Side-chain requirements for a nanobody against a marsupial galectin

The site on this galectin, from Diprotodontia, posed a problem of mixed chemistry: a binder had to cover exposed aromatic rings while accommodating the amides and charges scattered among them. The binder was a 119-residue nanobody, numbered here sequentially, as is the target, rather than by an antibody scheme. All structures and binding effects described below were computed, not measured.

Target sequence: MPQNMYIQELDLHHGALIKIKGDILPNASVFKINLGKDQQKLGFHYNARFNYYGDLHTIICNDLSEARWGTEQRERNFPYVKGTTVEICISFEETAYKVTTHDGYEFTFPNRLQLEKLEFASFQGDFNVRKVDFD

Starting nanobody: QVQLVESGGGLVQAGGSLRLSCTASGRTDDIEFIAWFRQAPGKEREFLATVYFLTGSTYYMDSVKGRFTISRDKGKNTVYLQMDSLKPEDTAVYYCTASDYFTPSKNYWGQGTQVTVSS

Modelled complex:
């Protein structure tokens, strides 16, 4: 069963670091992390697909505003193994979200919606969150 | 792998009402939200309203708030847009779109239904 965790009324500004530690389920197909204003306005959508509707070992990033998804950014590096514990670090910068994973790989997704503040986060899918730190 | 069919459009006089339907088929178990948009001639598609399947939460564009109501028939994978107090400015092709709970990086669209509001 997918795990759903929603955090509201966050007050994260540029320079904030979000550190997520969690367990990938042994039978995982997909998990996602959302950051934004609310569920209607997501400045950063991070979607890890192990095998989901034809996407194999693919990270897909996007944004959402007014029920419309933007242009996908697909990342070829897939550091996740089913049934393991992982740490994901997301830095909220003025112009981009910077993602660093345990393997040292780092990439950015542009802050296309130009959010100045993150007020909402969600963690969903085949990923059991152990800890989320906001700095 | 979600297909959407809009229906219920037609010709109506100003001040009248219509109810549009958006019926989803295919892989519908993981739909996260369905939303309504419209496109008037020469204009871009305009967001109107969203309903989220898990929570039932709804969101509306200010210009239609109070006149339009989005709702869901849970048993039929059908979402409705009840449009009351229609104005000539509401004349457009109305589209529904869906987003999957785990593949939200892509919208699925229907073919649209024409609504014409006469003076």
């Amino acid at each position: 069963m997918p795990q759903n965790m929603y955090i509201q009324e966050l007050d994260l500004h540029h320079g904030a670091l979000i550190k997520i530690k969690g367990d990938i389920l042994p039978n995982a197909s997909v998990f996602k992390i959302n950051l934004g204003k609310d569920q209607q306005k997501l400045g950063f959508h991070y979607n890890a697909r192990f095998n989901y509707y034809g996407d194999l070992h693919t990270i897909i990033c996007n944004d959402l505003s007014e029920a419309r998804w933007g242009t996908e950014q697909r990342e070829r590096n897939f550091p996740y193994v089913k049934g393991t514990t992982v740490e994901i670090c997301i830095s909220f910068e003025e112009t981009a979200y910077k993602v660093t994973t345990h393997d040292g790989y780092e990439f950015t997704f542009p802050n296309r919606l130009q959010l100045e503040k993150l007020e909402f986060a969600s963690f969903q899918g085949d990923f059991n969150v152990r800890k989320v730190d906001f700095d | 792998q979600v297909q959407l069919v809009e229906s219920g459009g037609g010709l109506v006089q100003a001040g009248g009402s219509l109810r549009l339907s958006c019926t989803a088929s295919g892989r519908t178990d993981d739909i996260e939200f369905i939303a309504w948009f419209r496109q008037a001639p020469g204009k871009e598609r305009e967001f109107l309203a969203t309903v989220y399947f898990l929570t039932g939460s709804t969101y509306y564009m200010d210009s239609v708030k109070g006149r339009f109501t989005i709702s869901r028939d849970k048993g039929k994978n059908t979402v409705y847009l009840q449009m009351d107090s229609l104005k000539p400015e509401d004349t457009a092709v109305y589209y529904c779109t869906a987003s999957d709970y785990f593949t939200p990086s892509k919208n699925y669209w229907g073919q649209g239904t024409q609504v014409t509001v006469s003076s």

In the starting model, the nanobody's CDR3 loop lay across target strand residues Val30, Lys32, His45 and Asn47 and reached loop residues Tyr52 and Trp69. CDR2 met target Gln39 and Gln40, while framework phenylalanines covered target Glu66 to Arg68. All mutations were in the nanobody, and each variant was built on and compared with the working design, the best obtained up to that point.

The Thr103→Val variant, altered in CDR3, was predicted to bind about as strongly as the starting design. Threonine had packed against target Tyr52, and the similarly sized valine touched both Tyr52 and Tyr53. The threonine hydroxyl thus appeared dispensable.

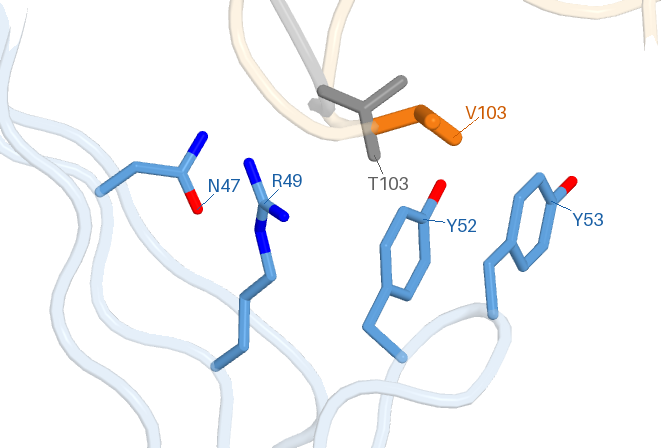
Thr103→Val near target Arg49, Tyr52 and Tyr53, with the old side chain gray, the new one orange and target residues blue. Each close-up shows one of several predicted models, with close polar atoms joined by dashes; the text goes by what most predictions agree on, which may be fewer bonds.

In the computational screen, the CDR3 combination Ser99→Phe, Thr103→Asp and Pro104→Tyr weakened binding. Phe99 packed on target Trp69 but lost serine's hydrogen bond to it, and Asp103 lay near the like charge of target Glu72. Tyr104 added hydrogen bonds to target His45 and Asn47, yet the pose shifted and nanobody Phe102 left target Val30. The added bulk may have displaced the loop, although no single mutation could be blamed.

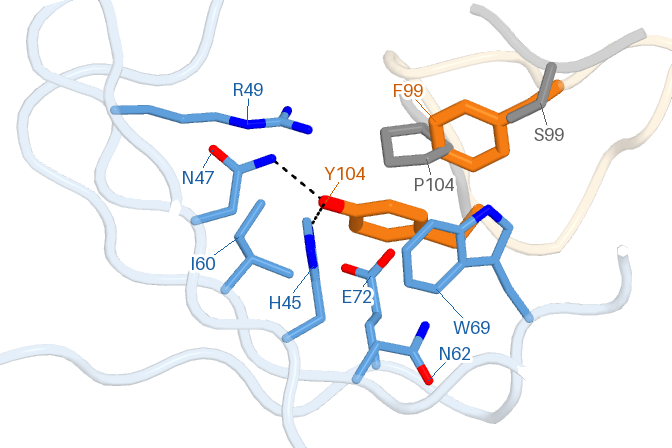
Pro104→Tyr and Ser99→Phe near target His45, Asn47 and Trp69, with the old binder laid onto the new pose.

With Tyr52→Phe in CDR2, predicted recognition of the target improved. The ring still packed on target Gln39 and Gln40 but no longer hydrogen-bonded to them, while nanobody Thr55 gained a hydrogen bond to Gln39. Packing apparently mattered more here than the hydroxyl, which is costly to strip of water. This variant became the working design.

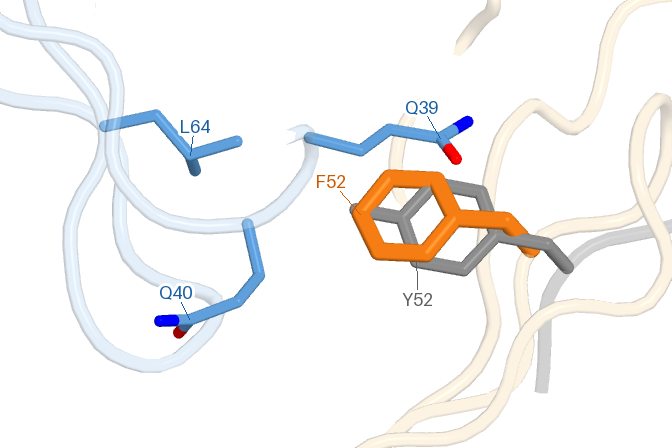
Tyr52→Phe beside target Gln39, Gln40 and Leu64.

Thr103→Asp, assessed alone, was predicted to bind about as well as the working design and was not retained. Threonine had only grazed target Arg49 and Tyr53, whereas aspartate formed a salt bridge with the former and packed on the latter. Lost hydrogen bonds from nanobody Phe102 to target Arg49 and from nanobody Ser105 to target Glu72 may have offset this gain.

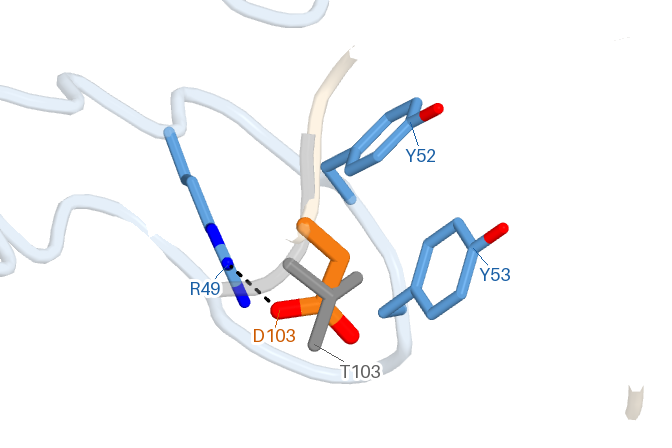
Thr103→Asp beside target Arg49, Tyr52 and Tyr53.

Asp30→Glu in CDR1, together with Phe52→Trp and Leu54→Ile in CDR2, was predicted to weaken binding. Glu30 preserved a hydrogen bond to target Tyr53, and Trp52 added contacts with target Gln40 and Leu64, but Ile54 found no steady partner. Nanobody Thr55 lost its hold on target Tyr6 and Gln39, suggesting that CDR2 sat less well despite the larger ring.

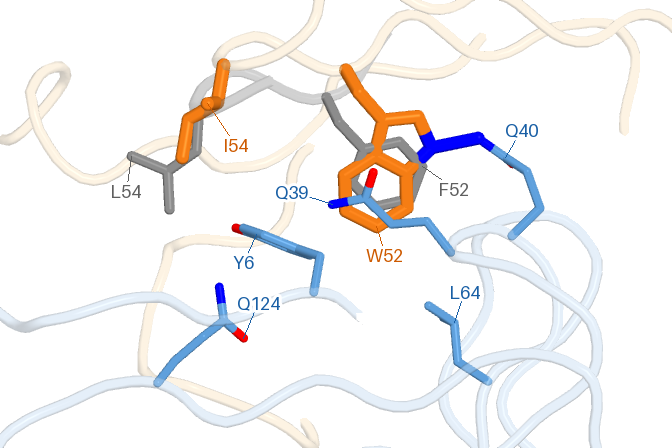
Phe52→Trp and Leu54→Ile near target Tyr6, Gln39, Gln40 and Leu64.

In the variant combining Phe52→Tyr, Leu54→Gly and Phe102→Met, modelled recognition was poorer. Tyr52 restored the hydroxyl already disfavored, and Gly54 gave up leucine's faint contacts with target Tyr6 and Gln124. In CDR3, Met102 kept phenylalanine's packing on target Val30 and Tyr52 but not on Lys32. Any of these could have contributed.

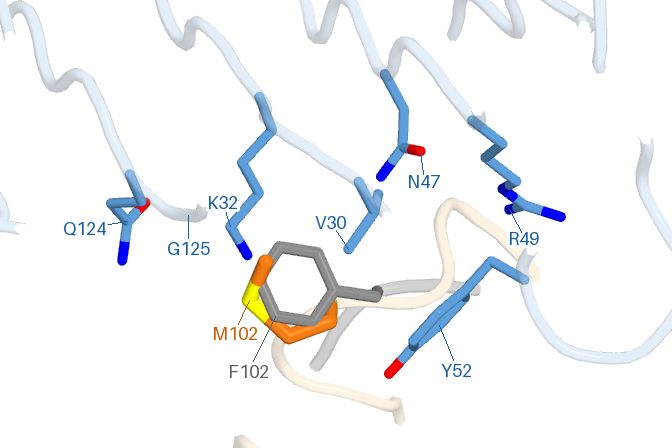
Phe102→Met among target Val30, Lys32 and Tyr52.

A variant carrying Asp30→Glu, Leu54→Ile and Tyr101→Leu was predicted to bind more strongly. The longer Glu30 hydrogen-bonded to target Tyr52 as well as Tyr53, while Ile54 remained peripheral. Leu101, in CDR3, kept the backbone hydrogen bond to target Lys32, and neighboring Phe102 gained packing on target Gln124, perhaps because the smaller leucine left it room. The comparison did not separate the three mutations, and all entered the working design.

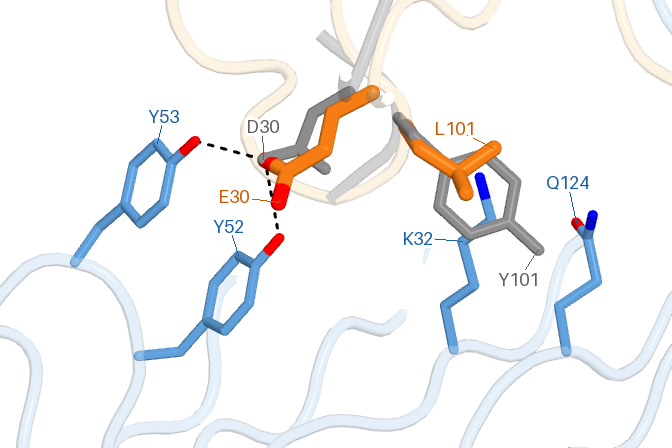
Tyr101→Leu and Asp30→Glu near target Lys32, Tyr52, Tyr53 and Gln124.

The screen predicted weaker binding for Tyr59→Pro in CDR2. Tyrosine had spanned target Asp38, Gln39 and Gln40, whereas proline reached only Gln40. The smaller contact area probably mattered, and proline may also have strained the backbone.

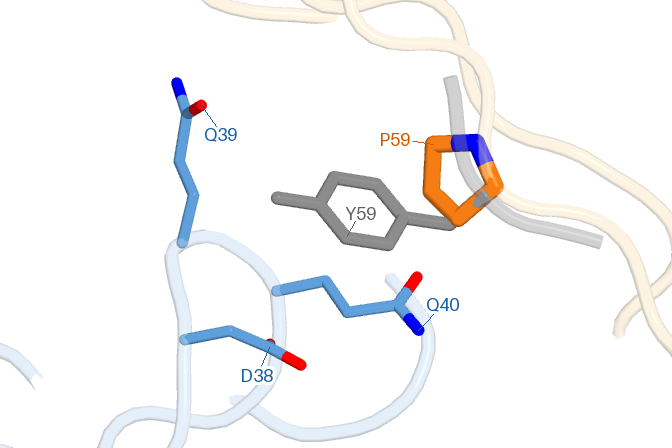
Tyr59→Pro beside target Asp38, Gln39 and Gln40.

With Ile54→Leu, Ser57→Thr and Leu101→Tyr, predicted recognition fell below that of the working design. The mutated residues kept essentially the same contacts, but nanobody Thr55 lost packing on target Gln39, and Phe102 lost packing on target Gln124. The cost therefore seemed indirect.

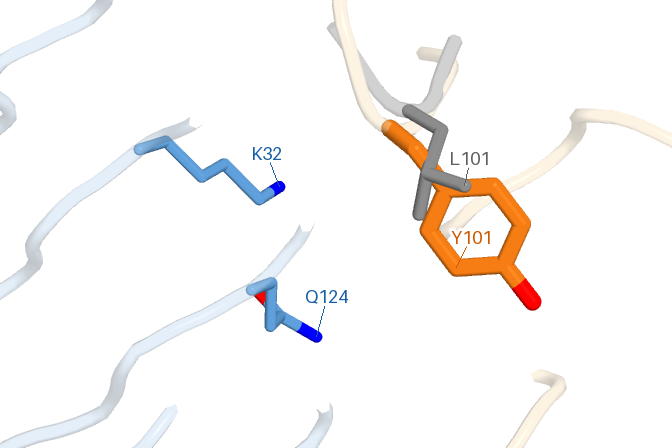
Leu101→Tyr near target Lys32 and Gln124.

Thr103→Asp, assessed on the current background, was predicted to bind more strongly and was carried forward. Aspartate exchanged threonine's packing on target Tyr52 and Tyr53 for packing and a salt bridge with Arg49, despite the nearby negative charge of Glu72. This time nanobody Phe102 kept its backbone hydrogen bond to Arg49, and nanobody Asp100 gained a hydrogen bond to target Tyr52. The salt bridge's value apparently depended on its surroundings, since the same mutation had earlier been neutral.

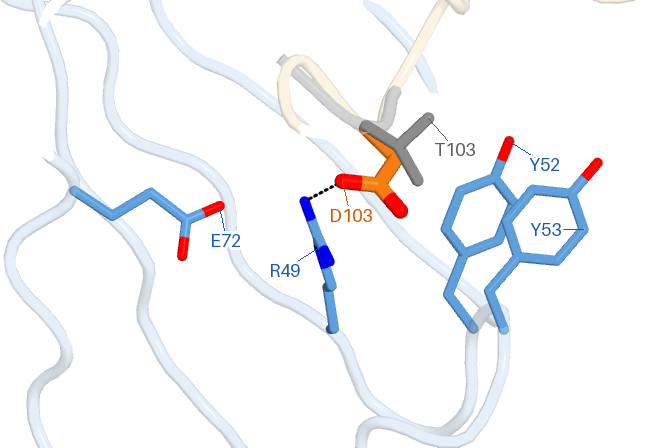
Thr103→Asp among target Arg49, Tyr52, Tyr53 and Glu72.

Phe102→Tyr left computed binding about unchanged and was not adopted. Phenylalanine had packed against target Val30, Phe31, Lys32, Tyr52, Gln124 and Gly125. Tyrosine retained all but Phe31 and hydrogen-bonded to the Gly125 backbone, so the pocket seemed to tolerate a hydroxyl without rewarding it.

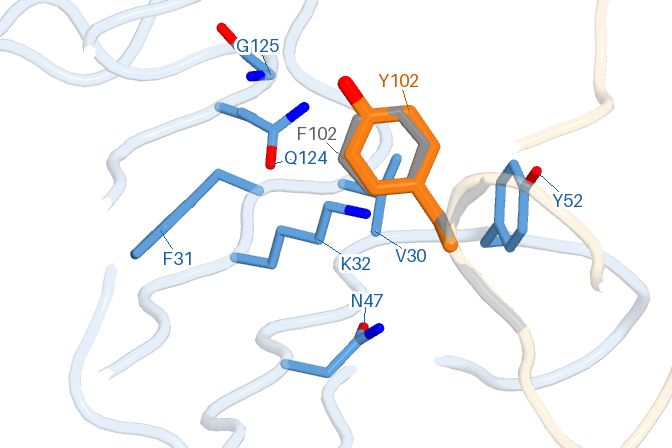
Phe102→Tyr among target Val30, Phe31, Lys32, Gln124 and Gly125.

In the Phe102→Arg variant, predicted recognition was far poorer. Arginine lost all the ring's packing partners and the backbone hydrogen bond to target Asn47, lying against target Tyr53 instead. A flexible cation was presumably ill suited to a partly nonpolar pocket flanked by target Lys32 and Arg49.

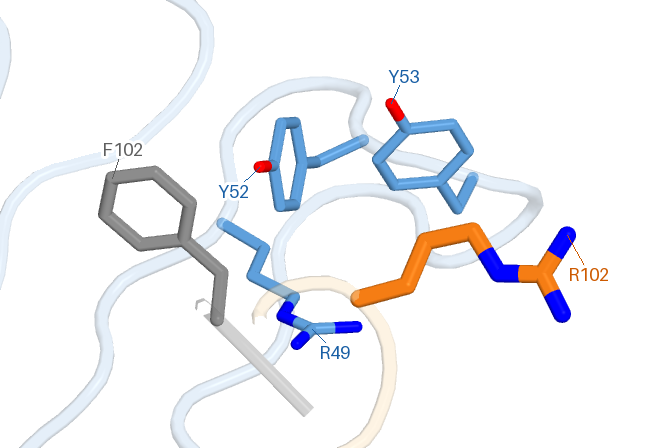
Phe102→Arg near target Arg49, Tyr52 and Tyr53, with the old binder laid onto the new pose.

The Ser99→Asp variant was predicted to bind less strongly. Aspartate kept serine's hydrogen bond to target Trp69 and added packing, but nanobody Pro104 lost contact with target His45. As with the earlier phenylalanine, a residue larger than serine may have disturbed CDR3, and burying a charge could have added to the cost.

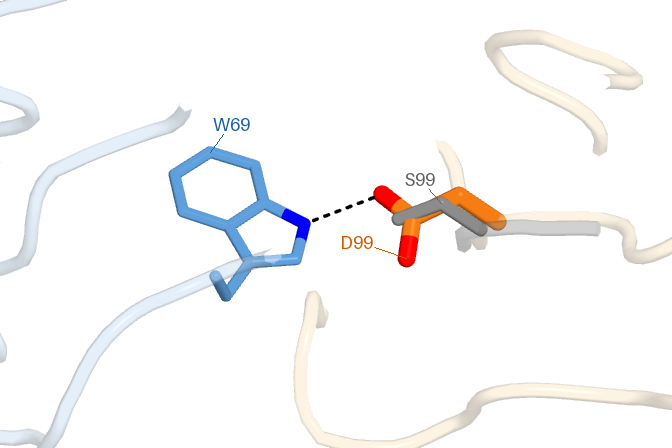
Ser99→Asp beside target Trp69.

In the screen, Leu101→Met, Phe102→Leu and Ser105→Asn together were predicted to weaken binding greatly. Met101 kept the backbone bond to target Lys32, and Asn105 gained a hydrogen bond to target Asn62. Leu102, however, retained only target Tyr52 among the ring's packing partners. The vacated pocket was the likeliest cause, though this mutation was not isolated.

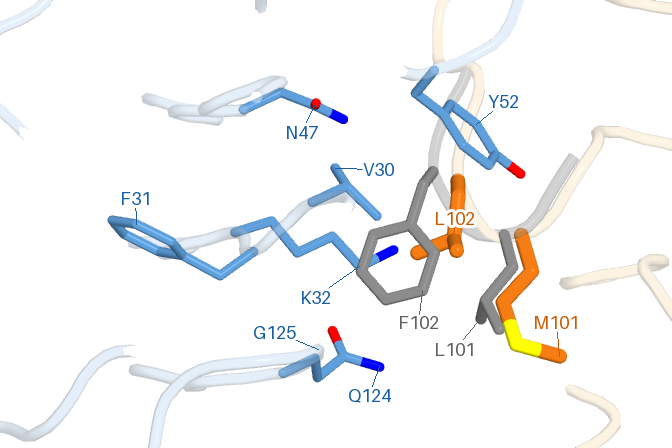
Phe102→Leu and Leu101→Met near target Val30, Lys32, Tyr52 and Gln124.

With Tyr59→Trp, modelled recognition declined. The indole packed on target Asp38 and Gln40 but missed Gln39, with which nanobody Thr55 and Ser57 also lost contacts. Like proline, tryptophan failed to span all three target residues, suggesting that shape mattered more than size.

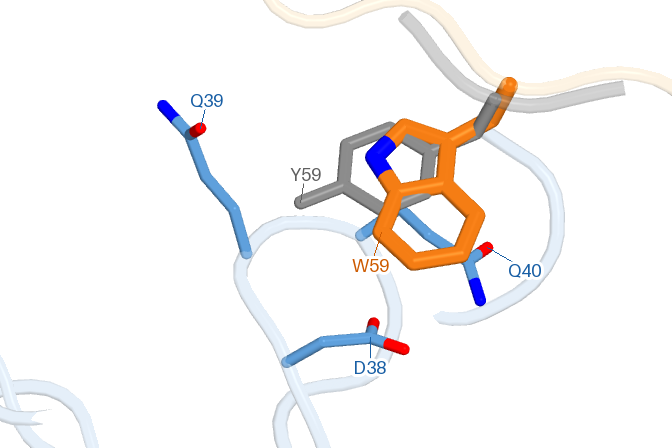
Tyr59→Trp beside target Asp38, Gln39 and Gln40.

The Phe52→Leu variant was predicted to bind far less strongly. Leucine still touched target Gln39 and Gln40, but nanobody Ile54 lost target Asn4, and Thr55 lost target Tyr6 and its hydrogen bond to Gln39. Alongside the tyrosine and tryptophan variants, this suggested that a plain phenyl ring best positioned the rest of CDR2.

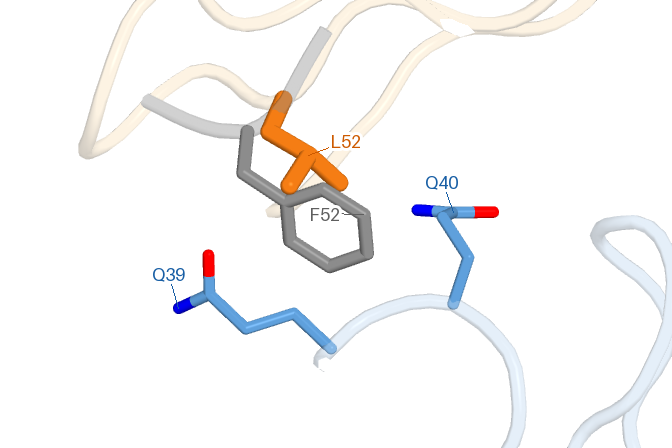
Phe52→Leu beside target Gln39 and Gln40.

Leu101→Tyr alone weakened computed binding. Tyrosine added hydrogen bonds to target Asn4 and Gln124, but nanobody Ile54, Phe102 and Asp103 lost packing on target Asn4, Gln124 and Arg49, respectively. The ring appeared to compete with its neighbors, supporting a role for leucine in the earlier three-mutation gain.

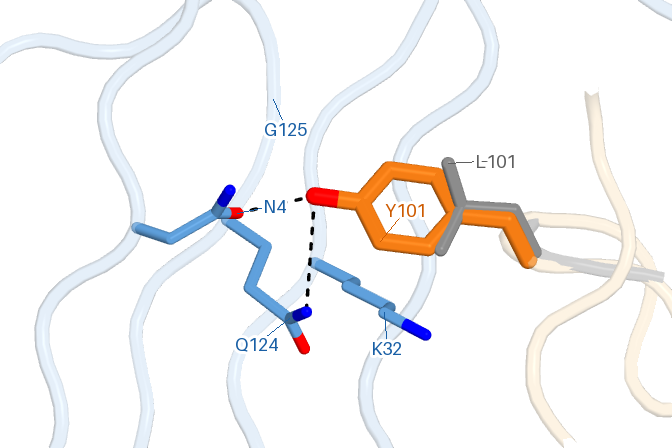
Leu101→Tyr near target Asn4, Lys32, Gln124 and Gly125.

The best design overall carried Asp30→Glu, Tyr52→Phe, Leu54→Ile, Tyr101→Leu and Thr103→Asp. It was predicted to bind far better than the starting nanobody, with a confidently modelled interface.

Final nanobody: QVQLVESGGGLVQAGGSLRLSCTASGRTDEIEFIAWFRQAPGKEREFLATVFFITGSTYYMDSVKGRFTISRDKGKNTVYLQMDSLKPEDTAVYYCTASDLFDPSKNYWGQGTQVTVSS

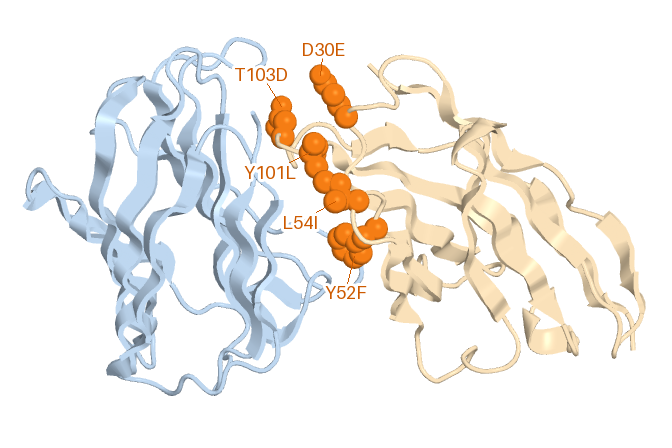
The final complex, with the target pale blue, the binder pale orange and side chains differing from the start as orange spheres.

Taken together, the predictions favored an interface carried by three nanobody rings: phenylalanine or tyrosine at 102 in the pocket around target Val30 and Lys32, phenylalanine at 52 against target Gln39 and Gln40, and tyrosine at 59 across target Asp38 to Gln40. Around these, they favored leucine over tyrosine at 101, a small neutral serine at 99 beside target Trp69 and, in a suitable background, aspartate at 103 opposite target Arg49. Nanobody Glu30 and Ile54 were never tested singly, and the framework contacts and the salt bridge from nanobody Glu32 to target Lys32 persisted unmutated. The predictions disfavored replacing the rings with aliphatic or positively charged residues, enlarging them to tryptophan, and adding hydrogen bonds at the expense of neighboring packing.